# Substitutions in a minibinder against a Chloroflexota four-helix bundle

A tyrosine on one helix of the target, a four-helix bundle protein from Chloroflexota, lay against two helices of an 88-residue minibinder. Its ring offered a surface for hydrophobic contact, and its hydroxyl a partner for hydrogen bonds.

Target sequence, possibly one domain of the protein: MSELPYRRLEVWQKAMALAMEVLDLAETEGLARRFYFRDQMCAAAMSVPANIAEGNGRSTPLDYAAFLDRARGSLFELDTWLLAAGQRSYVPADAAAAFSPRIEELSAMLRSLAIQLRRKPSLDSRSPR

Starting binder: MKRKERLKKEVYEKGEELMKLFRKAEKNSNPEIMQKILILMVQLAELLDDLFDEIDDDFDDDDEDFVKNFKKYQKKYRKIFKKFFENQ

Backbone model:
Amino acid sequence: MSELPYRRLEVWQKAMALAMEVLDLAETEGLARRFYFRDQMCAAAMSVPANIAEGNGRSTPLDYAAFLDRARGSLFELDTWLLAAGQRSYVPADAAAAFSPRIEELSAMLRSLAIQLRRKPSLDSRSPR
Amino acid sequence: MKRKERLKKEVYEKGEELMKLFRKAEKNSNPEIMQKILILMVQLAELLDDLFDEIDDDFDDDDEDFVKNFKKYQKKYRKIFKKFFENQ
């Protein structure tokens, strides 16, 4: 009751952690004057947890699932910017590549939850509304 | 042709190509179209960074018109772009 329910979601916690690490990577010297590139990368990163949180606050499971699809879309956009940043040497290639397994894991979690919501109207019992 | 004018031309050309690819992908997406879209997104971002560096050095009335028109394009293709990734 004293904590917003989406903050207890493992998927949201992982998305926030990922986003914060992307924001840290964005301060790399090679991106310092790439304002548009950096803004797009960081916006995609922050959109992932934002869409999870908004979906969790929706009144129906179908609305929630749709926001998880949007979160996955933002995650794929982020992957694109990260791979490009490494390939263009704006950031160390291994630093960019380190995100790939985490992006894959988070994508699978988001997909699985969206599928579950479309089969059932109920939400996770640990996240009461 | 001045560098700023060349960059504006390239931004418009790649932006139009990107819009064509998004419309094509909505009808019949495949790995080749996806790859072209991603390449153009990065190329456009790099061109915009270069162009805005030039605009910051020497802002004029033609630049104001460009910024206004670019905001229209950006809003349009961001909407299509988000839909494209949502369907992956």

Binder helices 2 and 3 both met this tyrosine, target Y36. Every structure here was computed, and each effect reflects a model's assessment of the interface rather than a measurement. Each candidate was compared with the parent sequence, the best design up to that point. Substitutions always refer to the binder.

## D49N

D49N was predicted to be very harmful. On helix 2, D49 had touched target R34 and Y36 and hydrogen-bonded to the backbone of target F35, Y36 and F37. The candidate could not be placed reliably. Asparagine is similar in size but neutral, so these backbone NH groups probably favor a charged acceptor.

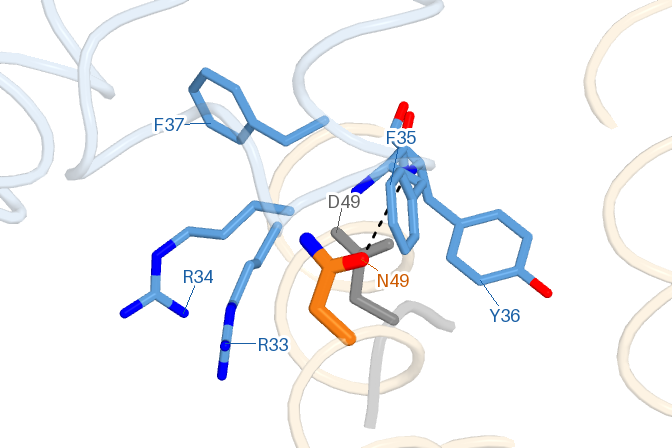
D49N near target R33, R34, F35, Y36 and F37, with the old side chain gray, the new one orange and target residues blue. Dashes in these pictures mark polar contacts in a single prediction; some don't hold up in repeat predictions, and the text doesn't count them.

## L38F

L38F ranked lower than the parent sequence. Both side chains rested against target T80 from helix 2. Binder F70 gained contact with target Q40, but binder Q74 lost its hydrogen bond to target Y36, suggesting that the bulkier ring disturbed the fit elsewhere.

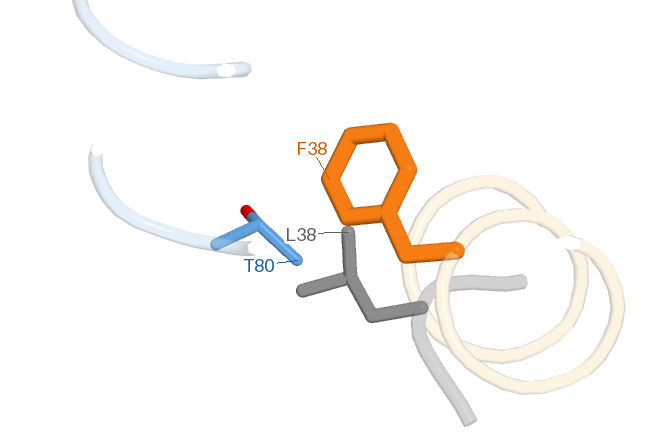
L38F beside target T80.

## E46Q

E46Q was expected to reduce affinity. On helix 2, E46 had lain against target R88 and Y90, forming a salt bridge with the former and a hydrogen bond with the latter. Glutamine left the binding mode uncertain, perhaps because it gave up the charge while remaining polar.

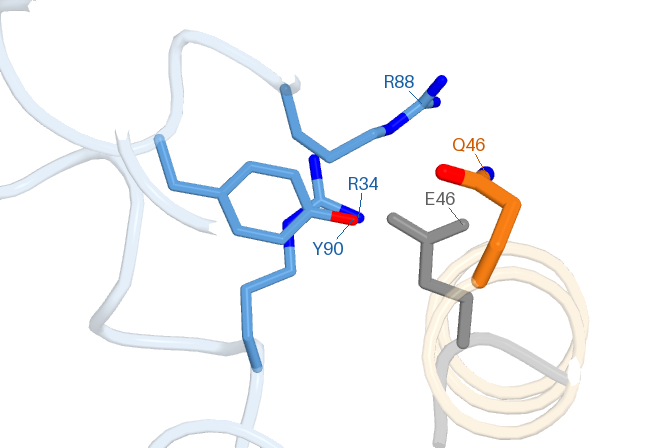
E46Q with target R34, R88 and Y90.

## E46Y + R78K + Q88K

This candidate ranked far lower. It replaced both E46, partner of target R88, and helix 3's R78, which formed a salt bridge with target E77. Binder Q88, at the chain's end, had only grazed target R72. No dependable complex emerged, and the three effects could not be separated.

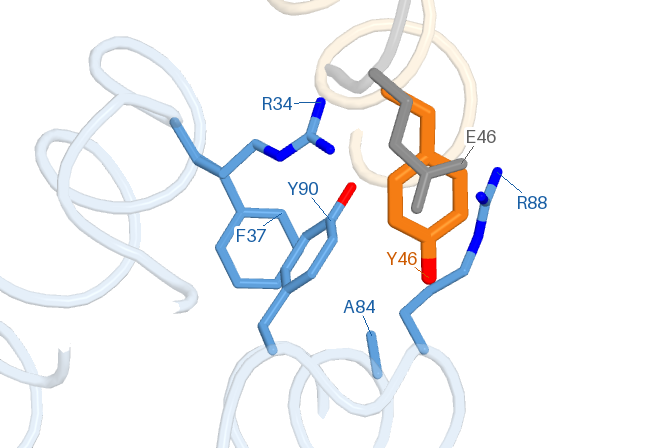
E46Y among target R34, F37, A84, R88 and Y90.

## V67A + Q74M

V67A + Q74M was predicted to be helpful. On helix 3, V67 had made no lasting contact, while alanine brushed target Y36. Q74 had hydrogen-bonded to that tyrosine, whereas methionine lay against target Q40.

Binder F70 also reached target Q40, and binder E46 gained contact with target F37 and a backbone hydrogen bond to target R34, although binder V42 left target A84. The flexible, nonpolar methionine may have let the helices settle better, but neither substitution was tested alone. Both entered the parent sequence.

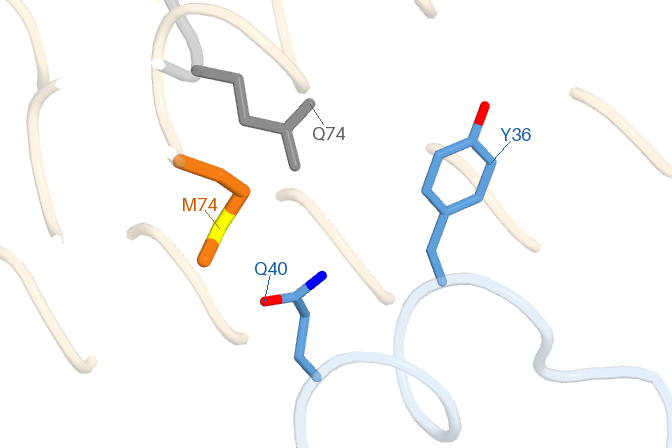
Q74M with target Y36 and Q40.

## V42I + F52D

The pair V42I + F52D was predicted to be strongly harmful. From helix 2, V42 had contacted target W81 and F52 had contacted target Y36. The candidate had no convincing placement. Either added bulk beside the tryptophan or a charge beside the tyrosine could have contributed.

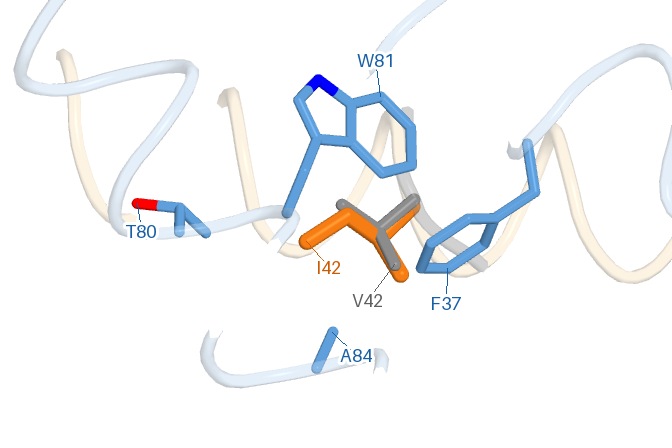
V42I among target F37, T80, W81 and A84.

## A45Y + D49K

A steep drop in affinity was expected from A45Y + D49K. The small A45 on helix 2 had fitted against target Y36 and W81, where tyrosine might be crowded. Lysine at 49 could not accept hydrogen bonds from the target backbone as aspartate had. The model found no reliable arrangement.

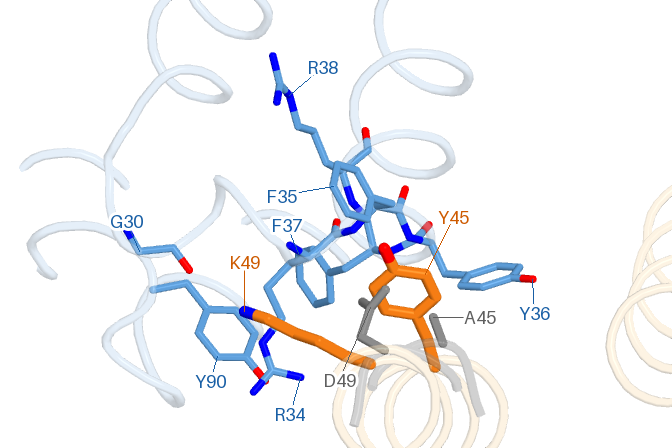
D49K and A45Y overlaid on the earlier pose, with target G30, R34, F35, Y36, F37, R38 and Y90.

## V42M + F70M

V42M + F70M ranked far below the parent sequence. V42 had met target W81, and helix 3's F70 had met target Y36 and Q40. With two methionines the docking became uncertain, hinting that shape mattered beyond hydrophobicity at one or both positions.

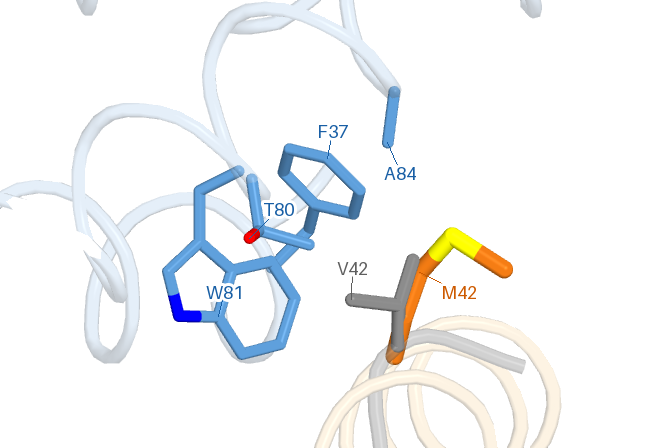
V42M near target F37, T80, W81 and A84.

## F52D

Alone, F52D was predicted to be very harmful. Aspartate still touched target Y36 and added a hydrogen bond to it, but the binder shifted. Binder Y12 and F22 reached target Y36 and G73, respectively, while binder F70 lost target Y36 and Q40. The new bond apparently could not replace a hydrophobic surface. F52D could therefore account for the earlier result with V42I.

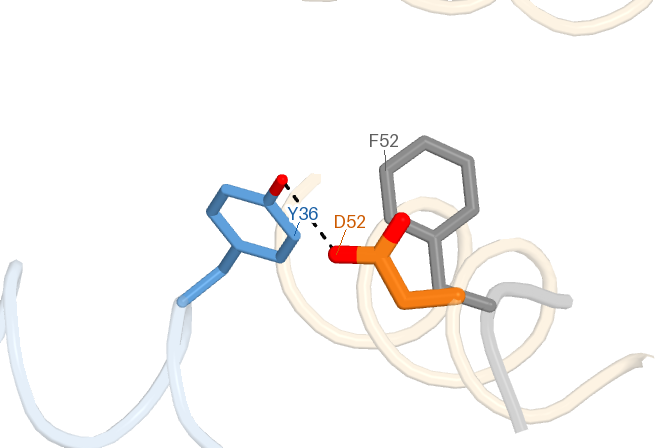
F52D beside target Y36.

## L38Y + D49M + F52W

This combination was expected to reduce affinity sharply, and it gave no trustworthy complex. It enlarged L38, which had touched target E77 and T80, and F52, which had touched target Y36. Methionine also removed the hydrogen bonds of D49 to the target backbone, a plausible but unisolated cause.

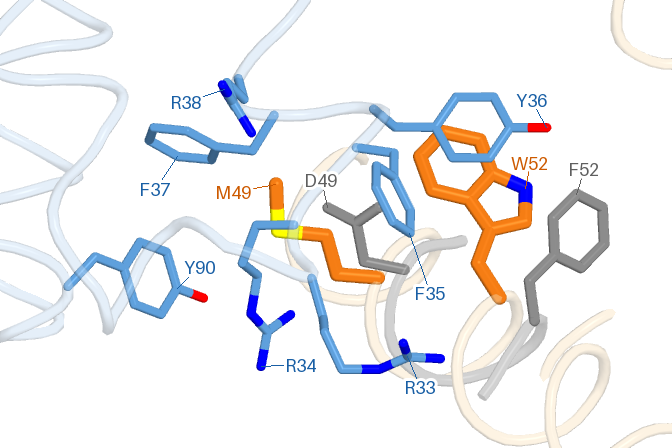
D49M and F52W overlaid on the earlier pose, with target R33, R34, F35, Y36, F37, R38 and Y90.

## A45P + A67Q + F81Y

A45P + A67Q + F81Y ranked much lower. Proline kept alanine's contacts and added target F37, glutamine lost the light touch on target Y36, and helix 3's position 81 moved from target G73 to E77 and W81. Binder L38 and V42 lost their contacts, though binder M41 and F85 gained some. Proline may have distorted helix 2, but it was not tested alone.

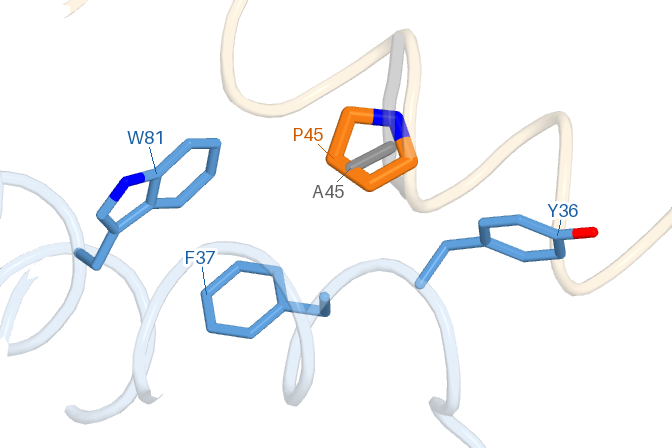
A45P with target Y36, F37 and W81.

## F52L + F70Y

F52L + F70Y was predicted to be harmless, with no clear gain, and was not kept. Leucine contacted target F35 instead of Y36, while tyrosine retained phenylalanine's contacts with target Y36 and Q40. Preserving a hydrophobic group at 52 and a similar ring at 70 seemed sufficient.

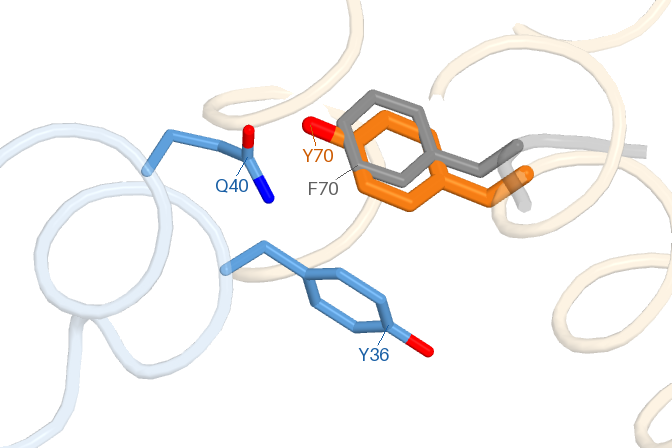
F70Y with target Y36 and Q40.

## L48K + F70W

A large loss of affinity was expected for L48K + F70W. Both helix 2's L48 and helix 3's F70 had bordered target Y36. The binder's position became unresolved, possibly because lysine brought charge into this nonpolar cluster or because tryptophan overfilled it.

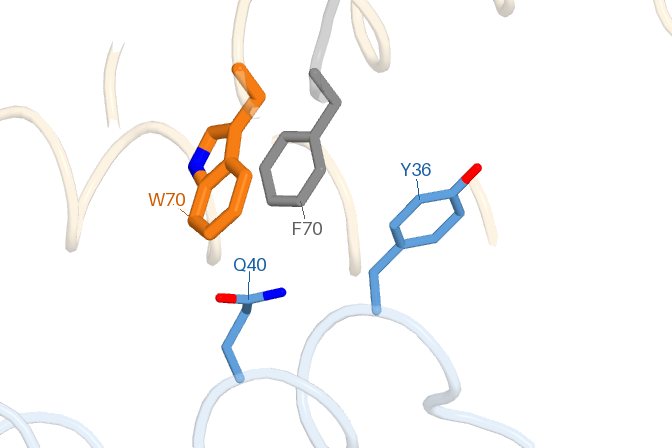
F70W overlaid on the earlier pose, with target Y36 and Q40.

## A45K + A67S

A45K + A67S was predicted to be highly harmful and yielded no credible binding mode. A67 had only skimmed target Y36, whereas A45 had nestled against target Y36 and W81. A long, charged lysine between these rings was the likelier problem.

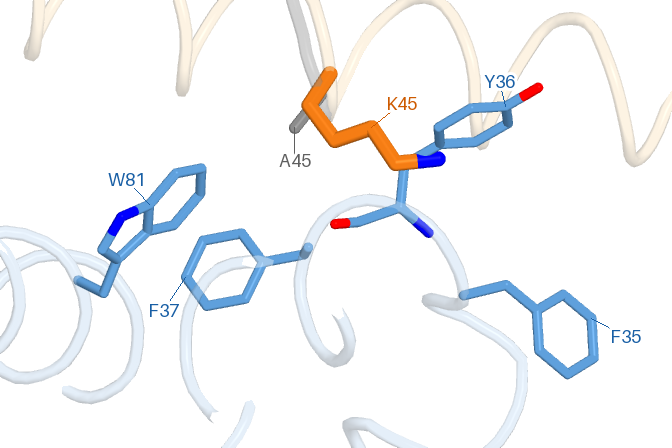
A45K overlaid on the earlier pose, with target F35, Y36, F37 and W81.

## E46I

E46I was expected to enhance affinity greatly and joined the parent sequence. Isoleucine kept the contacts with target F37, R88 and Y90 but gave up the salt bridge and hydrogen bonds. These aromatic rings and the arginine's aliphatic stem probably suited a compact hydrophobe, which also costs less to remove from water.

Charge was thus dispensable here. In the earlier background, glutamine may have been too polar, and tyrosine, tried only in combination, too large.

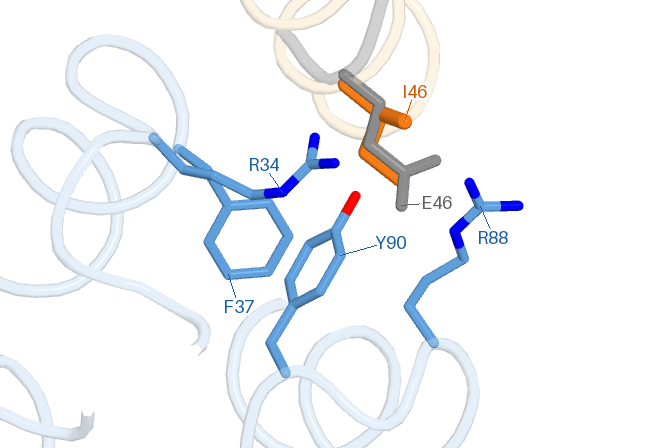
E46I among target R34, F37, R88 and Y90.

## V42I

On its own, V42I was predicted to be harmless but no better, and valine stayed. Isoleucine retained target W81 and added T80, while binder E86 lost contact with target R70. There seemed to be room for another carbon, further implicating F52D in the earlier pair.

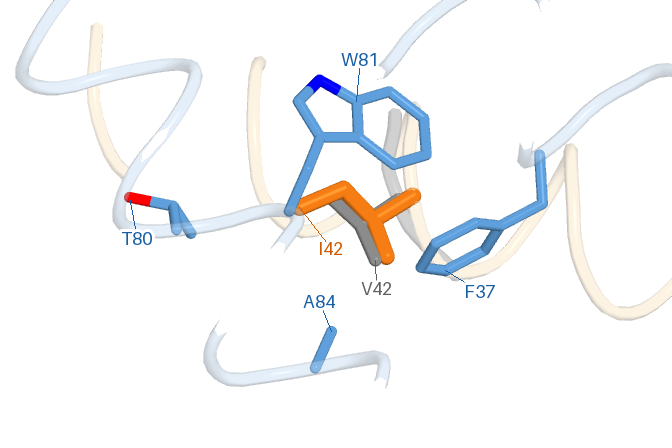
V42I with target F37, T80, W81 and A84.

## E17K

E17K ranked about level and was not adopted. Neither residue at this helix 1 position made persistent contact with the target, which probably explained the indifference to charge reversal.

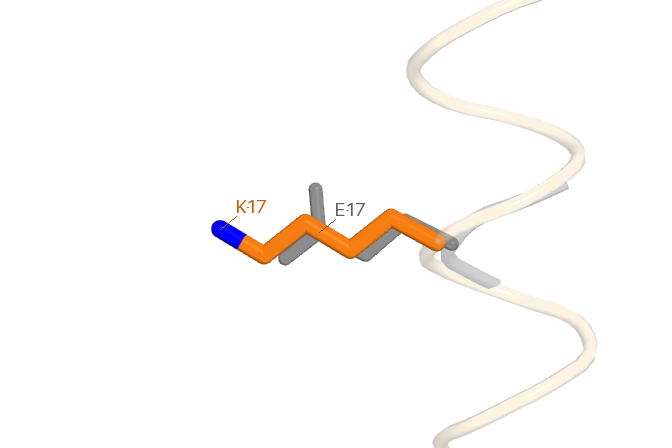
E17K, with no target residue close enough to be drawn.

## P31L + M34L + F81S

This candidate ranked higher, and all three substitutions were carried forward. On helix 2, leucine at 31 reached target F76, which proline had not, while position 34 stayed out of contact. F81 had covered target G73 and S74, but serine only brushed G73.

Binder Q35 and L38 also gained target F76, and binder M74 reached target W81, although binder Y77 lost a hydrogen bond to target E77. Trading a ring for serine may have let helix 2 close around target F76, but individual contributions remained unknown.

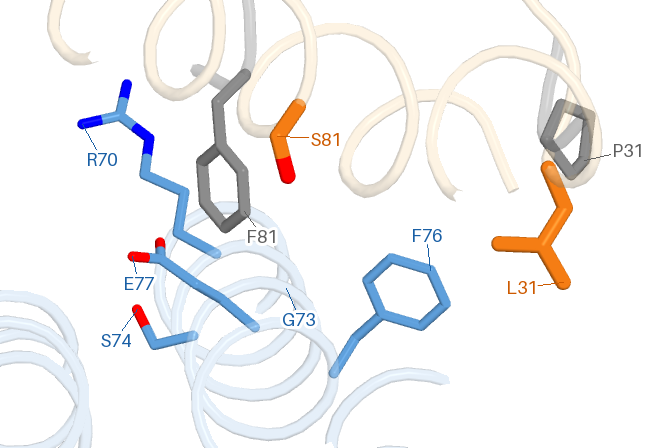
F81S and P31L with target R70, G73, S74, F76 and E77.

## A45W + F85S

A45W + F85S was predicted to be severely harmful. Tryptophan kept target Y36 and W81 and added Q40. On helix 3, F85 had spanned target D69, R72, G73 and F76, all of which serine lost. Binder L31, Q35 and L38 also left target F76. Either a wedge at 45 or the missing ring could have opened this region.

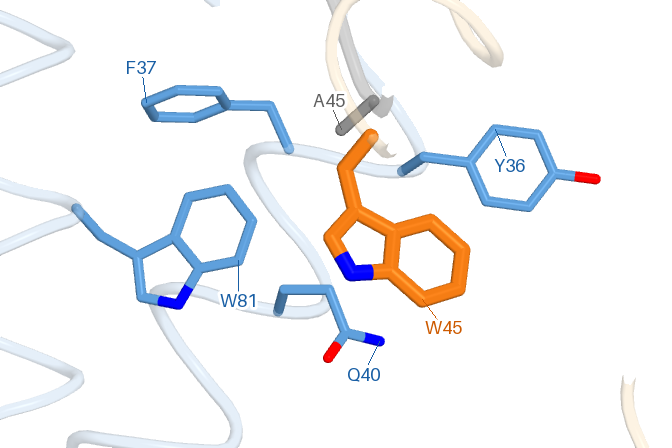
A45W among target Y36, F37, Q40 and W81.

## What this target wants from a binder

The best design combined P31L + M34L + E46I + V67A + Q74M + F81S. It ranked far above the start, with a confidently predicted interface.

Final binder: MKRKERLKKEVYEKGEELMKLFRKAEKNSNLEILQKILILMVQLAILLDDLFDEIDDDFDDDDEDFAKNFKKYMKKYRKISKKFFENQ

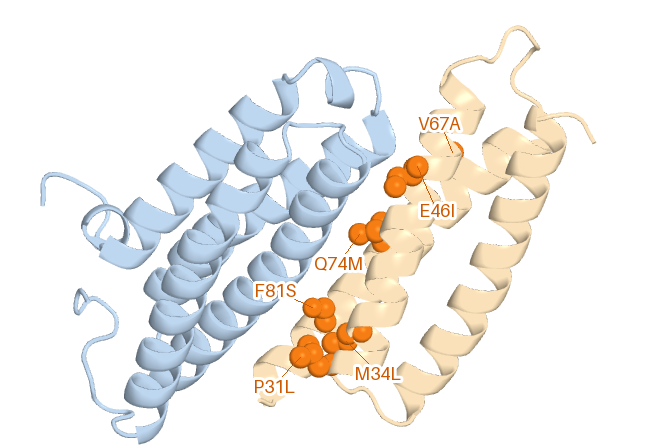
The final complex, with the target pale blue, the binder pale orange and side chains differing from the start as orange spheres.

The predictions favored aspartate at binder position 49, facing the backbone of target F35, Y36 and F37, and a compact hydrophobe at 46, against target F37, R88 and Y90. Around target Y36, they favored nonpolar binder residues: leucine at 48, phenylalanine or leucine at 52, and phenylalanine or tyrosine at 70. Beside target W81, the preferred designs had alanine at 45, valine or isoleucine at 42, and methionine at 74.

Target F76 was best covered by binder L31, Q35, L38 and F85, with serine at 81. Binder D50, D53, R78 and E86 formed salt bridges with target R34, R33, E77 and R70, respectively, though none was tested alone.

The predictions argued against replacing binder D49, putting aspartate at 52 or glutamine at 46, and placing an aromatic ring at 38. Bulk or proline at 45, lysine at 48, methionine or tryptophan at 70 and serine at 85 also looked unfavorable, but that evidence came only from combined substitutions.